# Fitting a minibinder to dihydrofolate reductase

How can a small protein cover greasy side chains while accommodating the charges that surround them? This site on dihydrofolate reductase from an uncultured Varibaculum species poses that problem, mixing leucines, methionine and aromatic rings with lysines and arginines. The structures and binding effects described here may be plausible, but all are computed and none is measured.

The target sequence is: MKIGMIWAQAAHRVIGDGQKMLWHVPADLKHFKSTTMGSPIIMGRRSFEALGKRALPGRLNIVLTTQADYLANEAQVATSITQALAVAEASGAQKCWITGGARLYAEGMKLADELIVTYLDLDVGDQPGYAHAPEIPLRLWQVDAARSDSESRPTSGDCSRKVVYYQKAGNTGS

The 82-residue starting binder is: MRKYEIKNEEQLRRAAELVKKVLGLEIPESEYTIRGRKAFVPVDDDDDYLTFYVNGASYVAFFRDEEEAERFVRELREILRE

Here is the predicted structure of the unmutated complex.
């Protein structure tokens, strides 16, 4: 099973505040849907709650929390990233997606096979309590130029965006 | 994108109550005062999701199906038309 991670970030690698999105970029929400549809998605409890505690349709939703008795309607609960991945694999999926938040992206960086990152041409500031995307270790990741935008493109909403696909290097070449 | 403007704080309260009732989306009461220029509810043309945009923040909810989207949009339009 392949493991992907998908996120959007503003300046300073800001991804949100754990409760709401700090921007409105409709084309990126459609990109998220089209990328994840039909695949299991793994998200933290706070991310699930930010969606109204409702499973996203058409996808096996897996909510990661240390609260083993957490109630997640129409979703499965996992207490570790290892357990969440086992649930996704047991569903027969060929691919799953880590969809947030910041801690889960940081943990998943060691496990992922693909990153899909939207770079928003937007500065919302950086304040205490803002969540951040992990740094991408460029020794281990390379841009798939054929799939990636070469520059920011205009879209509806708050800003232009550049979608970049990263693939794990086939070997370290070391 | 079908963009529904919220023009005053009474409409904001009623729209926030609607998203909570229909979609489980919690808009904090601290947002019930419009401090920025505009509040909006952009609704996806394919009825996949909405965004509740207020005070520079976006709260996103996904529709379960087209029937839920049509019901929500109908009720929202009633709130916003007075």
């Amino acid at each position: 099973m392949k493991i992907g991670m998908i996120w959007a970030q503003a300046a300073h690698r800001v991804i949100g505040d754990g409760q709401k999105m700090l921007w409105h970029v409709p084309a990126d929400l459609k990109h998220f849907k089209s990328t994840t549809m039909g695949s299991p998605i793994i998200m933290g409890r706070r991310s699930f709650e930010a969606l109204g505690k409702r499973a996203l349709p058409g996808r096996l939703n897996i909510v990661l929390t240390t609260q083993a008795d957490y109630l997640a309607n129409e979703a499965q609960v996992a207490t570790s990233i290892t357990q969440a991945l086992a649930v996704a694999e047991a569903s027969g999926a060929q691919k799953c997606w880590i969809t947030g938040g910041a801690r889960l992206y940081a943990e998943g960086m060691k496990l992922a096979d693909e990153l899909i990152v939207t770079y928003l041409d937007l500065d919302v500031g950086d304040q205490p309590g803002y969540a951040h995307a992990p740094e991408i270790p460029l020794r281990l990741w390379q841009v798939d130029a054929a799939r990636s935008d070469s520059e920011s493109r205009p879209t509806s909403g708050d800003c232009s965006r550049k979608v970049v696909y990263y693939q794990k290097a086939g070997n370290t070449g070391s | 994108m079908r963009k529904y403007e919220i023009k005053n704080e009474e409409q904001l309260r009623r729209a926030a109550e609607l998203v909570k009732k229909v979609l489980g989306l919690e808009i904090p009461e601290s947002e019930y005062t419009i401090r920025g220029r505009k509040a909006f509810v952009p609704v996806d043309d394919d009825d996949d999701y909405l965004t509740f945009y207020v005070n520079g923040a976006s709260y996103v909810a996904f529709f379960r199906d087209e029937e839920e989207a049509e019901r929500f949009v109908r009720e929202l339009r009633e709130i916003l038309r007075e």

Each mutant is built on the best design so far, the current lead, and compared with it. Replacements always refer to the binder.

## The binder's sheet and first helix

Is V22→L + Y49→F predicted to make this a weaker binder? Not weaker; much stronger, in fact. On the third strand, Y49 hydrogen-bonds to the backbone of target P26 and rests against target L29. F49 gives up that bond but lies against target P26, L29 and K30, and binder D48 gains a salt bridge to that lysine. In the first helix, L22 loses the backbone hydrogen bond that V22 makes to target R54. A plain ring may suit the largely nonpolar surface of the target's helix, though neither replacement is tested alone. This mutant becomes the current lead.

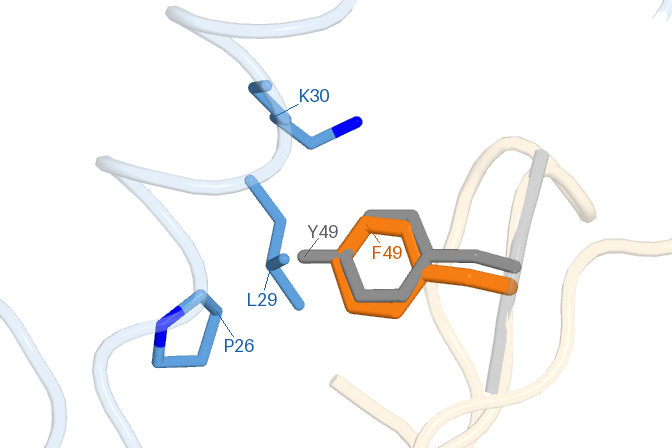
Y49→F beside target P26, L29 and K30, with the old side chain gray, the new one orange and target residues blue. Dashes in these pictures mark polar contacts in a single prediction; the text follows the consensus of the predictions, so the two can differ.

How does E31→Y affect the computed favourability of binding? It goes down sharply. Binder E31, in a loop, only grazes target K20, and with tyrosine the complex has no reliable predicted arrangement. Removing an acid near a lysine may matter, but so faint a contact does not explain so large a loss. E31 stays.

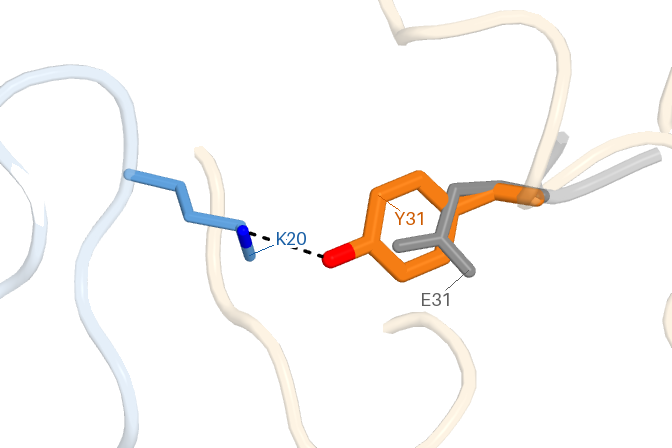
E31→Y with target K20.

How does D48→W + S58→T alter modelled recognition of the target? Recognition worsens. Binder D48, in a loop, pairs with target K30 and K33, whereas tryptophan hardly reaches K33. Binder D47 steps in at these lysines, but binder D46 loses K30, and binder L23 loses a backbone hydrogen bond to target R54. On the fourth strand, T58 keeps the serine's contacts with target M21 and W23. The lost charge is a plausible cause, although threonine's extra bulk cannot be excluded. Neither replacement is kept.

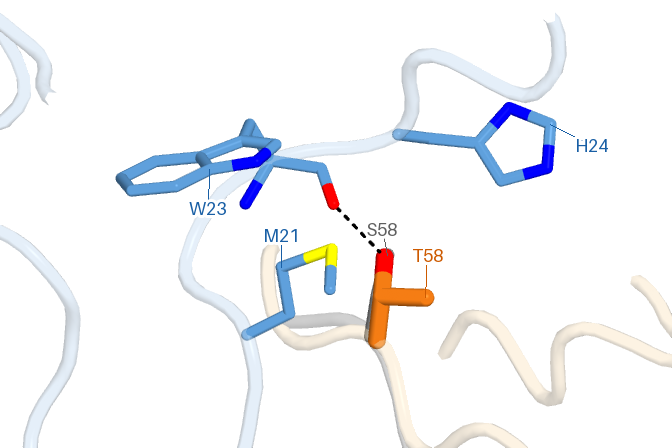
S58→T with target M21, W23 and H24.

Is L22→D + Y53→K expected to increase affinity? No; a large decrease is expected. Binder L22 has little contact with target R54, while Y53, on the third strand, leans on target H24. The mutant yields no trustworthy binding geometry. Putting charges in place of a leucine and an aromatic ring could disturb the binder's own packing as well as the interface. The current lead stands.

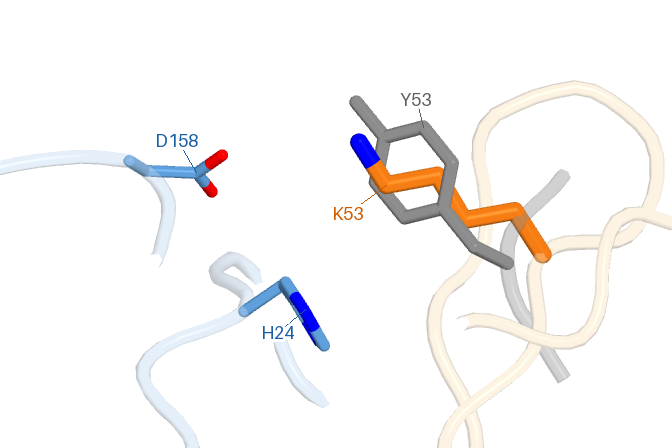
Y53→K with target H24 and D158.

## Around the target's H24

True or false: P42→S is predicted to cost some binding. False; the model gains binding. Proline on the binder's second strand presses against target H24, and serine scarcely meets it. Instead, binder F40 settles onto H24, and binder F62 reaches target F32. Serine is small and restores a backbone NH, so it may let the sheet seat its aromatic rings better. This mutant is the new current lead.

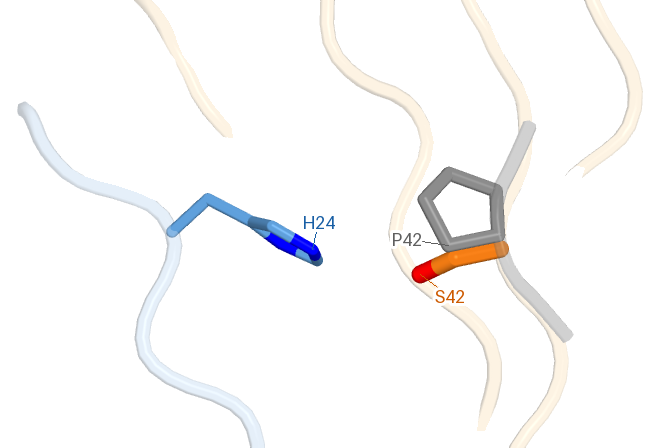
P42→S with target H24.

What is the expected affinity change for F40→L? A decrease. On the second strand, leucine keeps only a trace of phenylalanine's contact with target H24. A flat ring probably covers histidine better than a shorter, branched side chain does. F40 is retained.

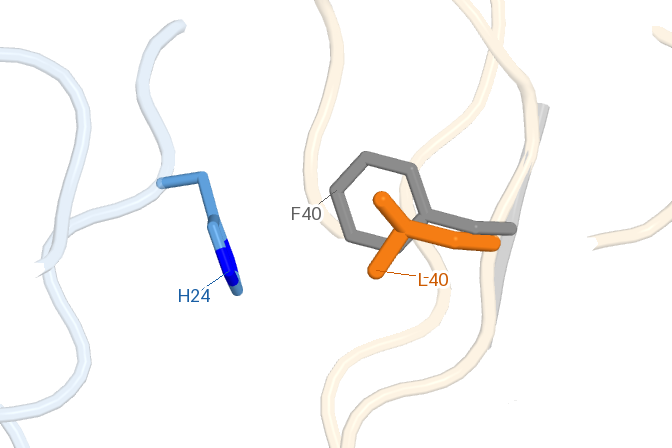
F40→L with target H24.

Would F40→Y make this a weaker binder in the model? Yes, a weaker binder. Tyrosine still lies against target H24, but binder Y53 no longer does. The added hydroxyl may upset the way these rings share the histidine, so being aromatic seems not to be enough. Phenylalanine stays.

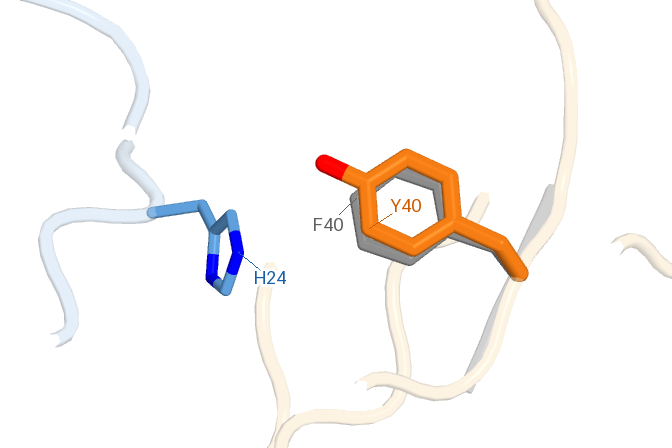
F40→Y with target H24.

What does S58→M do to the predicted favourability of binding? It drops steeply. Binder S58 pairs backbone to backbone with target M21, packs against it, and hydrogen-bonds to the backbone of target W23. Methionine preserves the M21 contacts and adds packing with W23 and H24, but the W23 hydrogen bond disappears and binder Y53 leaves H24. This pocket appears to want a small polar group more than extra hydrophobic surface. The replacement is dropped.

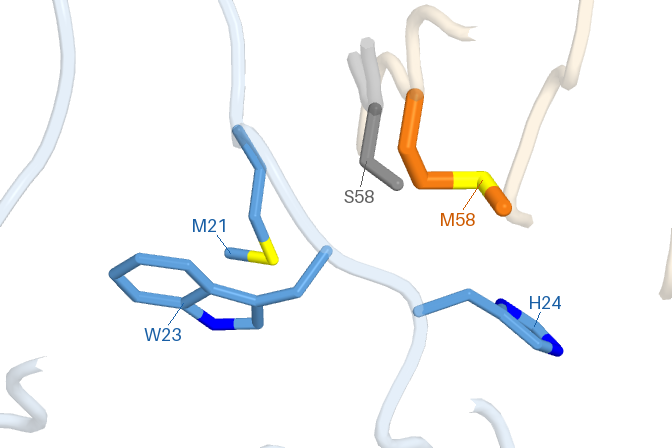
S58→M with target M21, W23 and H24.

## The hydrophobic patch and its charged rim

How does V60→Y change predicted recognition? It worsens. Valine on the fourth strand sits against target L29. Tyrosine also spans target M21 and L51, while binder F62 loses its contact with L51. The larger ring seems to compete with a neighbour that already serves this patch. V60 remains.

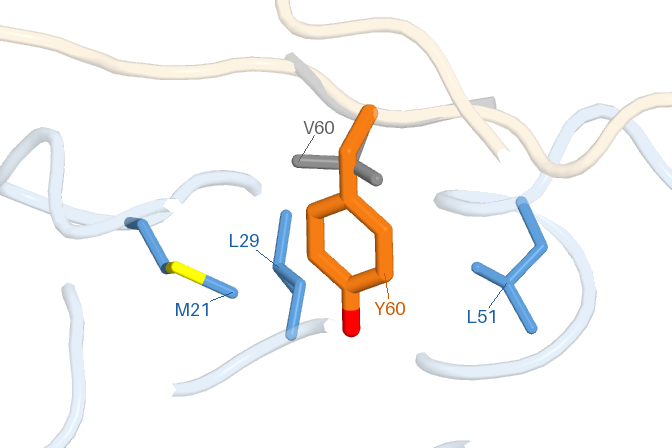
V60→Y with target M21, L29 and L51.

Should L23→I + F62→Y be expected to raise affinity? No; affinity is expected to fall a long way. Binder F62, on the fourth strand, nestles against target F32, L51 and L56. Tyrosine keeps the leucines and shows a backbone hydrogen bond to target R54, but loses F32. In the first helix, I23 packs against R54 in place of L23's backbone hydrogen bond, and binder D48 parts from target K30. A hydroxyl may sit badly in this greasy patch, or a β-branched residue in the helix; the pair cannot separate these ideas. The current lead is unchanged.

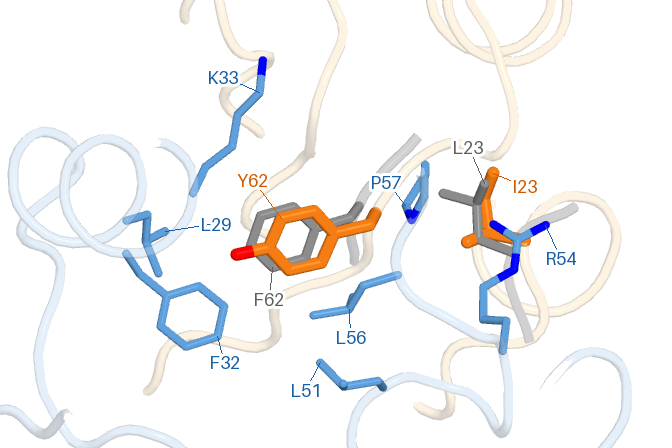
F62→Y + L23→I with target L29, F32, K33, L51, R54, L56 and P57.

True or false: F40→L + D48→W would cost binding in the model. True, binding is lost. Binder F40 covers target H24 and D48 pairs with target K30 and K33, but neither new side chain holds a lasting contact. Binder D47 again takes over the lysines, while binder L23 loses its bond to target R54 and binder F62 leaves target F32. Since F40→L is unfavourable alone, the tryptophan's share is uncertain. Neither is carried forward.

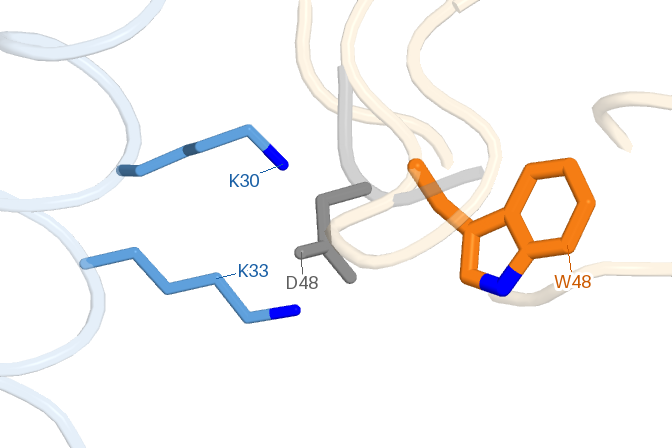
D48→W with target K30 and K33.

What affinity change is expected for S42→V + R64→L? A large decrease. Valine restores packing between binder position 42 and target H24. In the loop after the fourth strand, leucine replaces an arginine that sits close to the like charge of target R54, and both it and binder L23 pack against R54. These look like gains, yet binder D48 loses its salt bridge to target K30. Filling position 42 may undo the benefit of serine, but the contacts do not account well for the size of the loss. S42 and R64 stay.

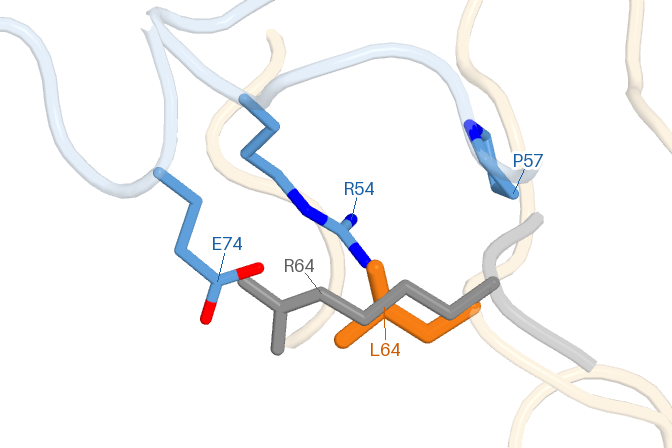
R64→L with target R54, P57 and E74.

Does L23→Q + G56→I give a weaker predicted binder? Yes, it does. Binder Q23 only brushes target L51, G52 and R54, without L23's backbone hydrogen bond to R54. Binder I56, like the glycine before it, skims target M21, L22 and W23. Glutamine may shift the helix, or isoleucine may strain a loop suited to glycine. The current lead keeps both original residues.

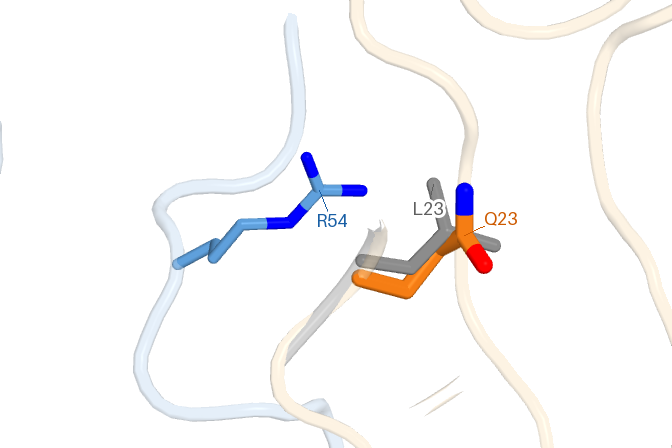
L23→Q with target R54.

## The fourth strand and nearby loops

How is the modelled favourability of binding affected by D48→F + S58→L? It goes far down, and no dependable bound structure emerges. The mutant removes both the acid facing target K30 and K33 and the hydroxyl beside the backbone of target W23. This fits the earlier mutants at these positions, without showing which loss matters more. It is set aside.

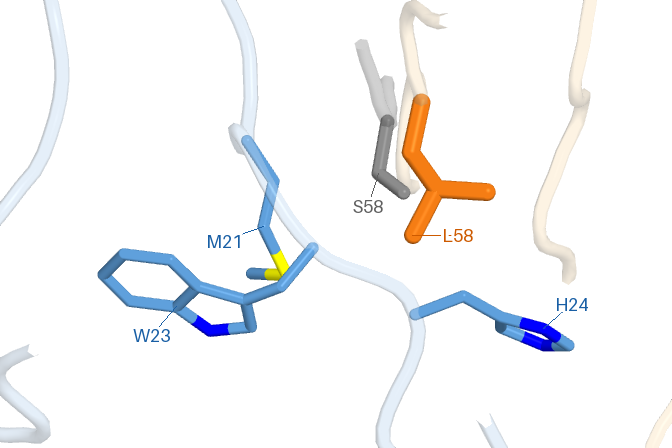
S58→L with target M21, W23 and H24.

How does R64→F alter computed recognition? Recognition worsens. Phenylalanine removes the like charge near target R54 but makes only glancing contact with R54, P57 and E74. Binder L23 loses its hydrogen bond to R54, and binder D48 its salt bridge to target K30. That bridge also disappears in the mutant containing R64→L, so the arginine may help to position the binder despite the apparent repulsion. R64 is kept.

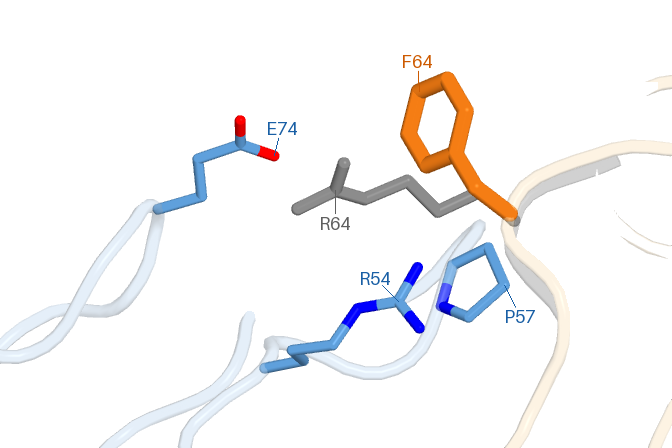
R64→F with target R54, P57 and E74.

Is A57→G + F63→L expected to increase affinity? Yes, an increase is expected. At the start of the fourth strand, A57 packs against target K20, whereas glycine lightly skirts target K20 through W23. Binder position 63, in a loop, remains marginal, with leucine just reaching target R54 and P57. The clear gains lie elsewhere: binder L25 meets target L51, and binder E31 forms a salt bridge with K20. Smaller side chains may let the binder settle closer, though neither replacement can take the credit alone. This mutant becomes the current lead.

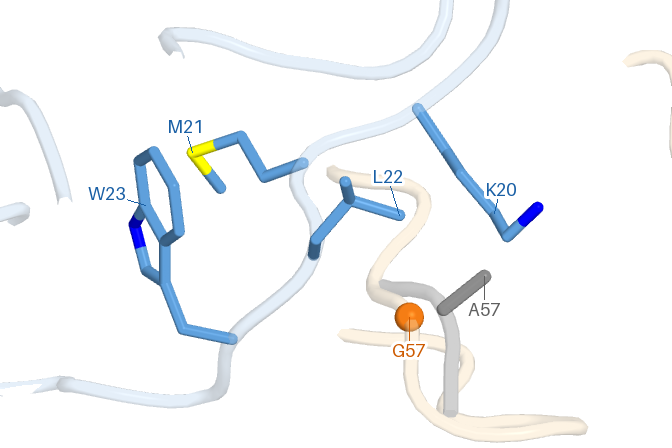
A57→G with target K20, M21, L22 and W23.

## The interface as a whole

The best design carries V22→L + P42→S + Y49→F + A57→G + F63→L. It is predicted to bind far better than the start, with a confidently modelled interface.

Its sequence is: MRKYEIKNEEQLRRAAELVKKLLGLEIPESEYTIRGRKAFVSVDDDDDFLTFYVNGGSYVAFLRDEEEAERFVRELREILRE

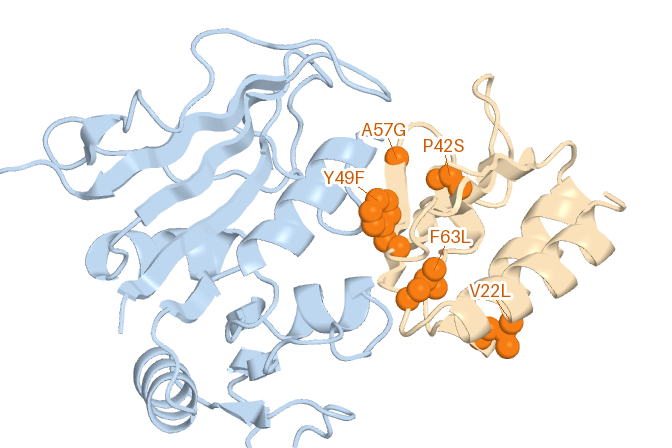
The final complex, with the target pale blue, the binder pale orange and side chains that differ from the start as orange spheres.

What, then, does this target want? The predictions favor a binder sheet with closely fitted nonpolar side chains: F49 on target P26, L29 and K30, a compact V60 on L29, and F62 on F32, L51 and L56. Target H24 is best served by binder F40 and Y53, with a small serine at position 42. Binder S58 supplies a small hydrogen-bonding side chain where the strand pairs with target M21.

Around this core, the predictions favor acids facing the target's bases: D44, D46 and D48 at K30, D48 also at K33, E31 at K20, and E68 at R54, where binder L23 adds a backbone hydrogen bond. They argue against bulk at binder positions 58 and 60, tyrosine at 40, and hydrophobic replacements for E31, R64 and probably D48. A new contact is worth little here if it displaces one that a neighbour already makes.